# Changing a minibinder against a dUTPase-like domain

The target is a dUTPase-like domain-containing protein, and the sequence used here may be just one domain of it. The binding site combines a helical surface, the loops around it and a segment near the target's N-terminus. The binder is a helical miniprotein of 65 residues.

Target sequence: MQQPVLQIKEDTIEQNLFWEINGSIDLAIIPGNTIKGIPHDLPIRLQNGYAKGRNGFGYLHILRNHGQEFNRLRPPTDVFGFLVKKLGQGGSFHHQTDKRKGLYLAMLPSGVIILDYVAKGRDSFFTIITAYTTNRSIDGKEIGRYISTFQVKPKK

Starting binder: EDFFDKVLGNEEKRKEFLKLLSKIQDKSPLSNKIIFKIAEKVAKKKSFEEAFKEFMEELKKAFGV

In silico complex, binder last:
């Protein structure tokens, strides 16, 4: 995995800036028709976000509130390593209709990634709200399943 | 509000920390563990400014940057 880089854009507030991993802000691409009701390909991206105690979203929230959980994995990993591995493994998408957030990416042995849909027409994407290692019951209906056929190994 | 909350809540210190993070994240799979351990160590300092200075120095030493 190439060193992660936070993009700098003059007209974008820090919390909305994207992290690049391996030269791309698109950490995964969910093909069209994978998720019920979404006919177009959509990227998954990690924004820098913010952390204020237990509140916030994105990289800073995950680091602050869940970063130590990844230290307990075998092998231990950081936030970026966890996300890349889990997105590369795929999973099932669960929609919680009773929550403020849109979609959950759940049901991998080693944790959960929570996604929210950001509608911007052709520039739409899923933003990573949070991620953690503890598997919990997922309330929502399964509305899609993403399976990666490619395993990306980090290079030194 | 603990030490780490103060770092992430201070715009200039947060940006300095994020720059360092970019340099160290792929040097070791234990980088998060080391970051949190150093943060716990320096949180015992009397001054936030002193604790942050030592936090950054200890991180640079630990990862050779």
């Amino acid at each position: 995995m190439q060193q992660p880089v936070l993009q700098i854009k003059e007209d974008t507030i820090e919390q909305n800036l994207f992290w690049e991993i391996n030269g791309s802000i698109d950490l995964a691409i969910i093909p069209g028709n994978t998720i019920k009701g979404i006919p177009h390909d959509l990227p998954i991206r990690l924004q820098n976000g913010y952390a204020k105690g237990r509140n916030g979203f994105g990289y800073l929230h995950i680091l602050r509130n869940h970063g130590q959980e990844f230290n307990r994995l075998r092998p231990p990993t950081d936030v970026f390593g966890f996300l890349v591995k889990k997105l590369g493994q795929g999973g099932s998408f669960h929609h919680q209709t009773d929550k403020r957030k849109g979609l959950y990416l759940a049901m991998l042995p080693s944790g959960v990634i929570i996604l929210d849909y950001v509608a911007k027409g052709r520039d739409s994407f899923f933003t990573i709200i949070t991620a953690y290692t503890t598997n919990r019951s997922i309330d929502g209906k399964e509305i899609g399943r993403y399976i990666s056929t490619f395993q990306v190994k980090p290079k030194k | 509000e603990d030490f780490f909350d103060k770092v992430l809540g201070n715009e200039e210190k947060r940006k300095e920390f994020l720059k360092l993070l970019s340099k160290i994240q792929d040097k070791s799979p234990l980088s998060n563990k080391i970051i949190f351990k150093i943060a716990e160590k320096v949180a015992k300092k009397k001054s936030f400014e002193e604790a942050f200075k030592e936090f950054m120095e200890e991180l640079k030493k630990a990862f050779g940057v």

All structures and binding effects described here are computed predictions, and none has been measured.

At the start, the binder's N-terminal end and first helix sit against target R64. Its second helix runs past target E14, W19, Y59 and L63 toward Q3, and its third meets target G67, Q68 and N71. Every change is made in the binder, and each mutant is compared with the parent sequence, meaning the best design up to that point.

## Q25L

Binder Q25, in the second helix, rests against target F80. With leucine here, predicted binding is much stronger.

L25 packs against target P4 and W19. Nearby, binder L18 picks up target E14, while S22 loses a backbone hydrogen bond with target Q3 and L30 leaves target P76. Proline and tryptophan offer largely nonpolar surfaces, which leucine can probably cover without the cost of stripping water from an amide. Q25L joins the parent sequence.

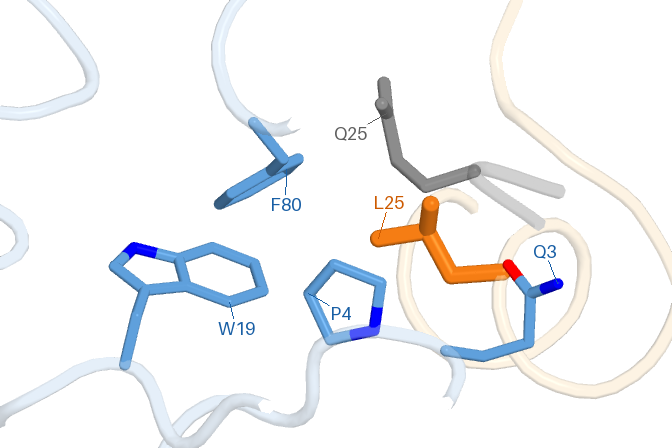
Q25L near target Q3, P4, W19 and F80, with the old binder overlaid on the new pose, the old side chain in gray, the new one in orange and target residues in blue. Here and below, any dashes link polar atoms that lie close in one sampled model; the text follows the consensus of the predictions, so the two can differ.

## D5E

Binder D5, in the first helix, forms a salt bridge with target R64. Glutamate keeps the charge and adds one methylene group. The change is expected to hurt badly.

The mutant has no reliable docked arrangement, so its contacts cannot be read. Charge alone is evidently not enough, and the longer side chain may put the carboxylate in the wrong place. The parent sequence keeps D5.

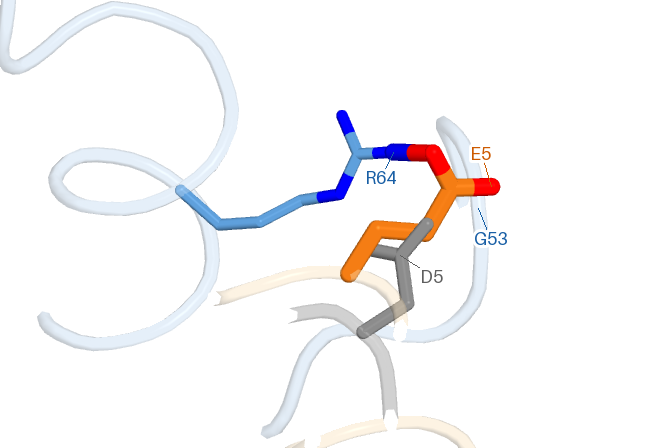
D5E beside target G53 and R64.

## D5H

The same aspartate, paired with target R64, now becomes histidine. The predicted effect is strongly negative.

Again the binder finds no convincing placement. Histidine is bulkier and lacks the negative charge. Together with D5E, this suggests that the position needs both aspartate's charge and its short reach, and D5 stays.

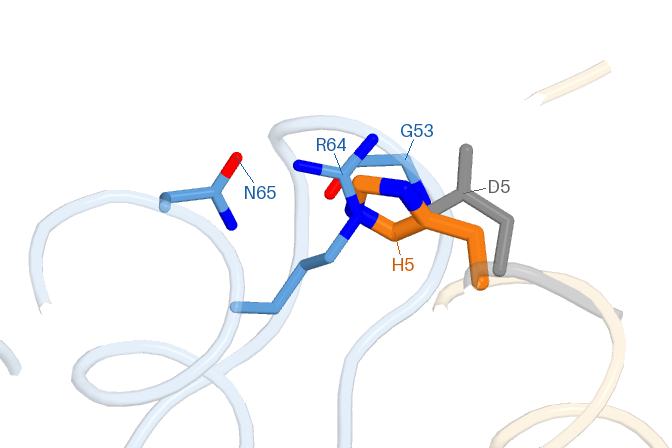
D5H overlaid on the parent pose, near target G53, R64 and N65.

## L18Q

Binder L18, in the second helix, lies against target E14. Swapping in glutamine gives what is expected to be a far weaker binder.

The model cannot place this mutant with confidence. Although glutamate ends in a charge, its stem is hydrocarbon, and L18 also touches target W19 in the starting design. A polar amide probably fits these surroundings poorly. L18 is retained.

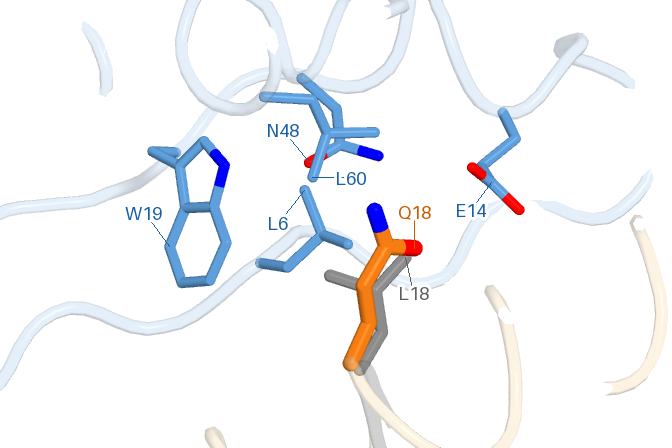
L18Q overlaid on the parent pose, among target L6, E14, W19, N48 and L60.

## D2R

Binder D2, in the N-terminal loop, makes its own salt bridge with target R64. Arginine reverses the charge, and predicted binding is much weaker.

No dependable pose emerges. The likely cause is that an attraction to R64 becomes a repulsion between two arginines. The change is dropped.

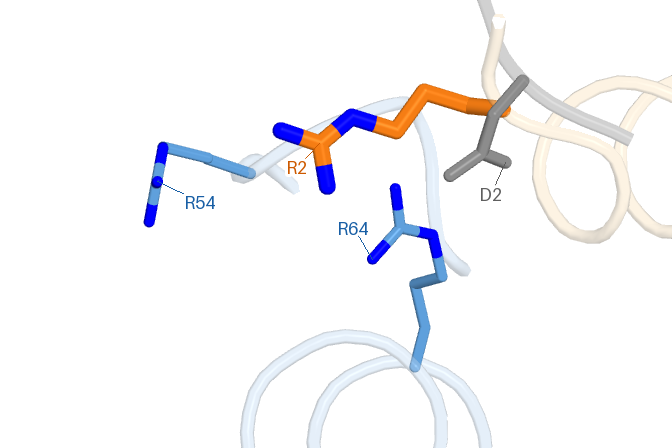
D2R overlaid on the parent pose, near target R54 and R64.

## L18F and F36R

Binder L18 touches target E14, while F36, in the third helix, spreads across target L63, R64, G67 and Q68. Replacing them with phenylalanine and arginine, respectively, is expected to hurt severely.

The resulting complex is too uncertain to interpret. F18 may crowd its neighbors, and R36 would trade a flat nonpolar ring for a positive charge near target R64. Either could be responsible, and neither is kept.

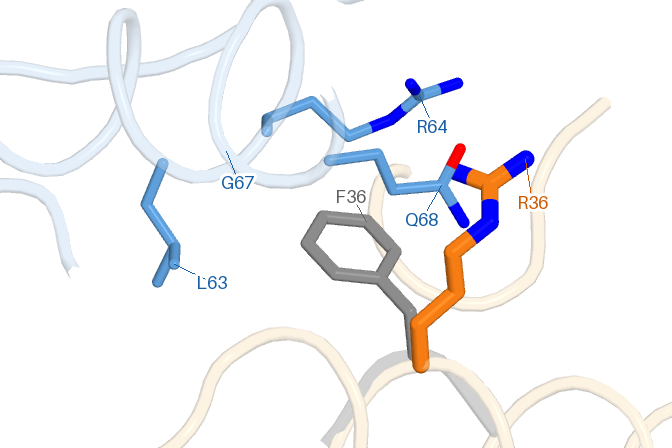
F36R overlaid on the parent pose, beside target L63, R64, G67 and Q68.

## N32T

Binder N32, in the third helix, hydrogen-bonds to the backbone of target G67 and packs against G67 and D78. For threonine, the predicted effect is large and negative.

This mutant has no well-defined binding position. Threonine is polar too, but it is shorter and branches close to the backbone, so it may not reach the group that the asparagine amide does. N32 remains.

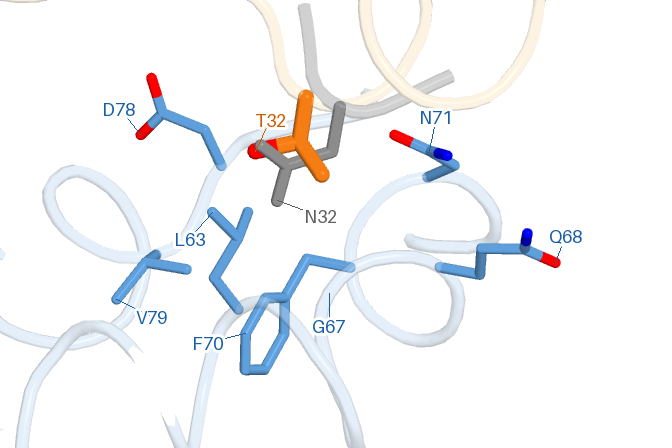
N32T among target residues including G67, N71 and D78.

## K33Q

Next door, binder K33 lies along target N71 and shares a backbone hydrogen bond with it. The glutamine mutant is expected to be a much weaker binder.

Its placement is uncertain, and the parent's contacts do not readily explain why, since a backbone bond could survive the swap. Lysine's long stem or its charge may matter. The parent sequence keeps K33.

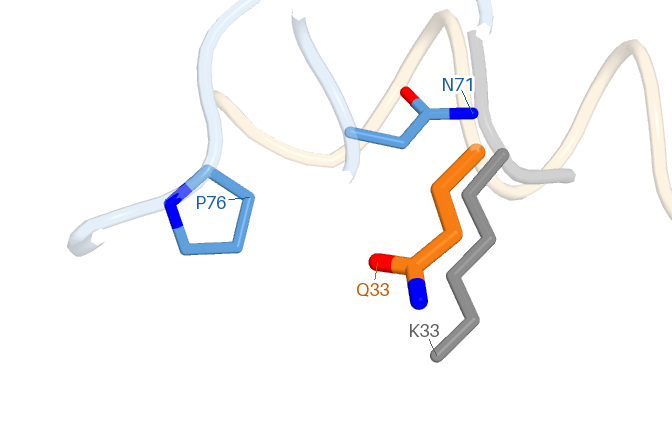
K33Q near target N71 and P76.

## S22Q

Binder S22, in the second helix, has no consistent contact with the target in the parent sequence. With glutamine in its place, predicted binding is stronger.

Q22 hydrogen-bonds to the backbone of target P4 and L6 and packs against V5. Glutamine apparently spans a gap that serine cannot, and its amide, which can both donate and accept hydrogen bonds, suits an exposed stretch of backbone. S22Q is carried forward alongside Q25L.

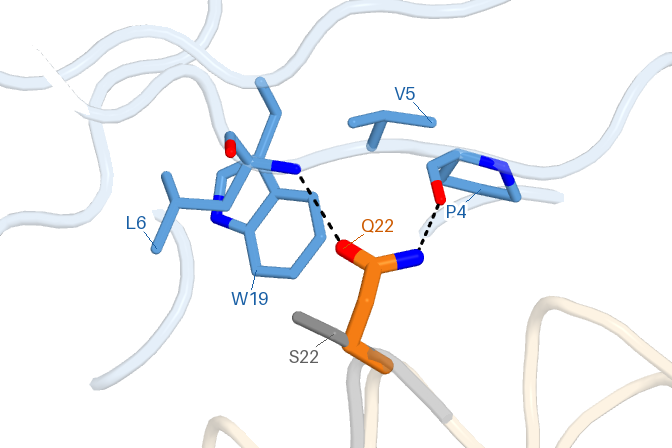
S22Q beside target P4, V5, L6 and W19.

## F4M

Binder F4, in the first helix, packs against target L63 and R64. Methionine leaves predicted binding about the same.

M4 only grazes R64, and binder F36 loses its contact with target G67. That these losses cost so little suggests that a flexible nonpolar side chain is adequate here. With no clear gain, the parent sequence keeps F4.

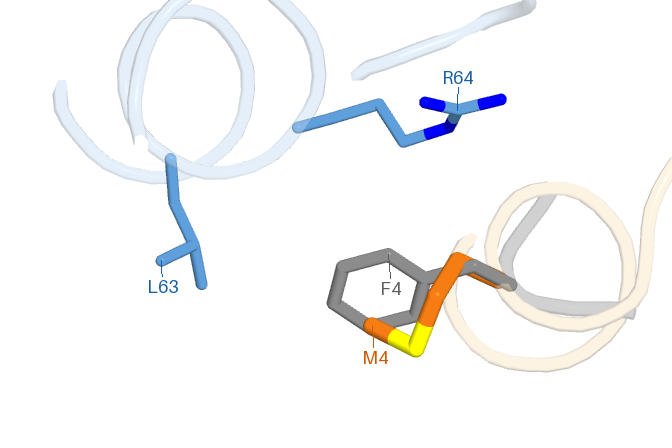
F4M beside target L63 and R64.

## R14E

Binder R14, in the second helix, forms a salt bridge with target E14 and packs against both it and target L60. Changing the arginine to glutamate is expected to hurt greatly.

The new glutamate still touches L60, but its contact with target E14 is gone. Losing the salt bridge and bringing two negative charges near each other probably explains the result. R14 stays.

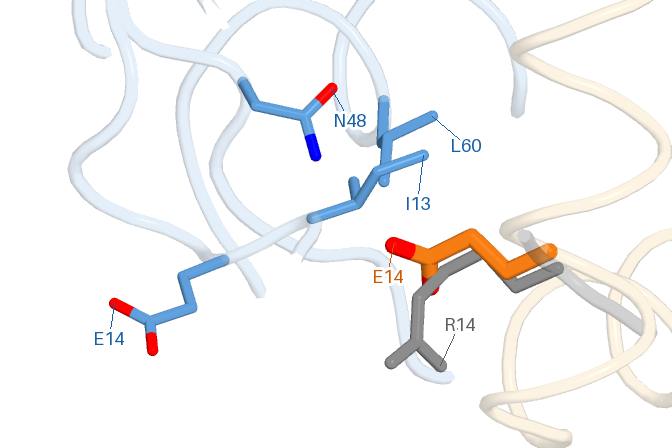
Binder R14E near target I13, E14, N48 and L60.

## F4W and F48L

Binder F4, which rests on target L63 and R64, becomes tryptophan. F48, in the fourth helix and without any lasting target contact, becomes leucine. Together the changes are expected to help.

W4 packs against R64, and L48 stays clear of the target. Elsewhere, binder D5 gains a hydrogen bond to the backbone of target G53, and binder K15 gains a salt bridge with target E14. A broad indole ring is a plausible partner for arginine, but L48 could also adjust how the binder's helices sit, so the credit cannot be divided. Both changes enter the parent sequence.

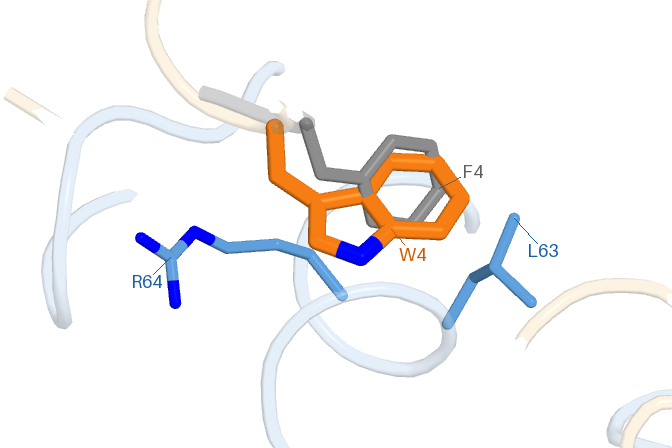
F4W beside target L63 and R64.

## L8F and L25K

Binder L8, in the first helix, touches target R64, and L25 now packs against target P4, W19 and F80. This mutant has phenylalanine at position 8 and lysine at 25. It is expected to be a weaker binder.

F8 reaches target L60 as well as R64, whereas K25 leaves the nonpolar patch and merely brushes target Q3. Binder Q22 loses its hydrogen bond to target P4 but packs against L6 and W19, and other contacts shift around binder L21, L30 and N32. Losing L25 is a likely cause, given the earlier Q25L result, though F8 is not tested alone. Neither change is kept.

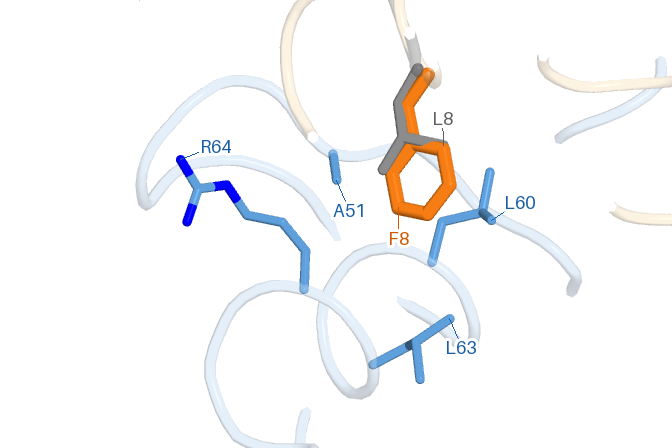
L8F among target A51, L60, L63 and R64.

## W4D

Binder W4 packs against target R64. With aspartate here, predicted binding is far weaker.

The mutant settles into no trustworthy pose. An acid near arginine might seem attractive, but phenylalanine, methionine and tryptophan all offer a sizable nonpolar surface that aspartate lacks. It may also crowd the negative charges of binder D2 and D5. W4 is retained.

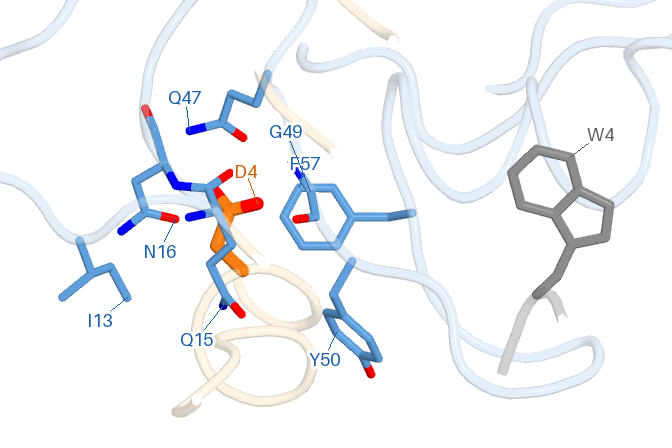
W4D overlaid on the parent pose, with target residues including I13, Q15, Y50 and F57.

## L8E

Binder L8, which also lies against target R64, becomes glutamate. The predicted effect is sharply negative.

No reliable complex is found. As at position 4, the useful contact is probably nonpolar packing along the arginine, which another carboxylate cannot replace. L8 stays.

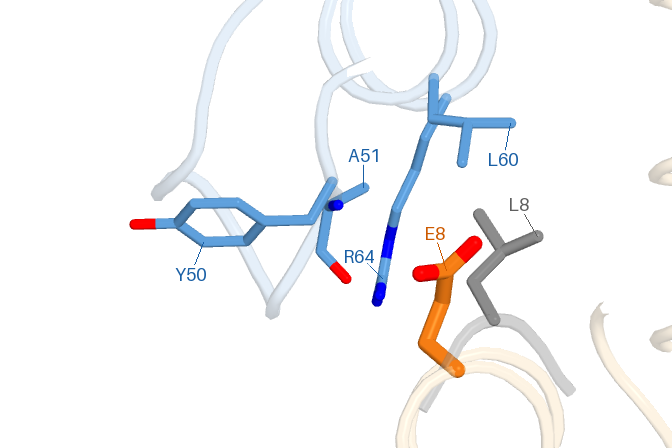
L8E near target Y50, A51, L60 and R64.

## D2V and D26M

Binder D2 forms a salt bridge with target R64, and D26, in the second helix, makes only slight contact with target Q3. Changing them to valine and methionine, respectively, is expected to hurt a great deal.

V2 has no stable target contact. M26 packs against Q3, and binder E1 gains a backbone hydrogen bond with target R64. The lost salt bridge is the likelier cause, in line with D2R, although M26 may contribute. Both changes are discarded.

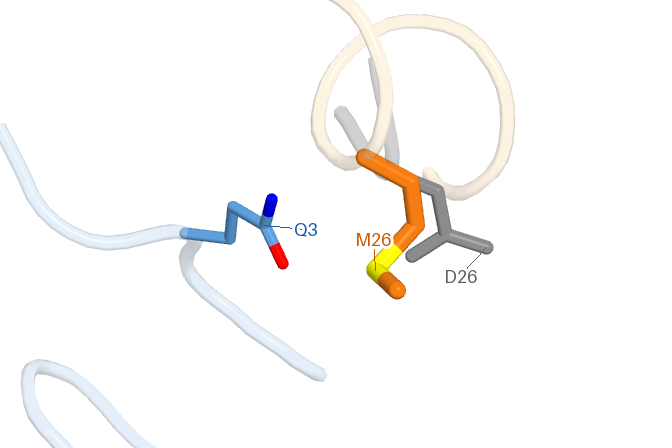
D26M beside target Q3.

## The resulting design

The best design carries Q25L, S22Q, F4W and F48L. Its predicted binding is much stronger than that of the starting binder, and its interface is modelled with confidence.

Final binder: EDFWDKVLGNEEKRKEFLKLLQKILDKSPLSNKIIFKIAEKVAKKKSLEEAFKEFMEELKKAFGV

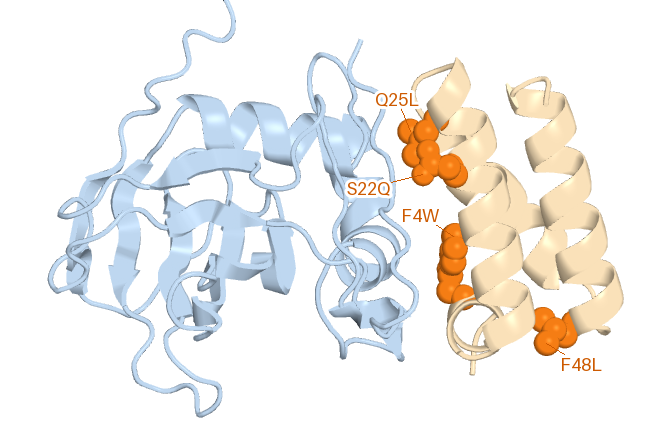
The final complex, with the target in pale blue, the binder in pale orange and side chains that differ from the start as orange spheres.

## What this target wants from a binder

Around target R64, the predictions favor a division of labor. Binder D2 and D5 supply negative charge, with aspartate preferred even to glutamate at position 5. Positions 4 and 8 supply nonpolar packing, and acids at either are best avoided, as is a positive charge at position 2.

Along the second helix, the predictions favor R14 opposite target E14, with K15 adding a salt bridge, and leucine over glutamine at position 18. Q22 suits the exposed backbone of target P4 and L6, while L25 suits the nonpolar patch of target P4, W19 and F80. Binder F17 and L21 cover target L63 and Y59, though neither is varied here.

In the third helix, the predictions favor keeping N32 against the backbone of target G67 and K33 beside target N71, where even other polar residues fare poorly. F36 covers target L63, G67 and Q68, but is changed only as part of a pair. Throughout, the favored side chains match their patch of the target in length and shape as well as in charge.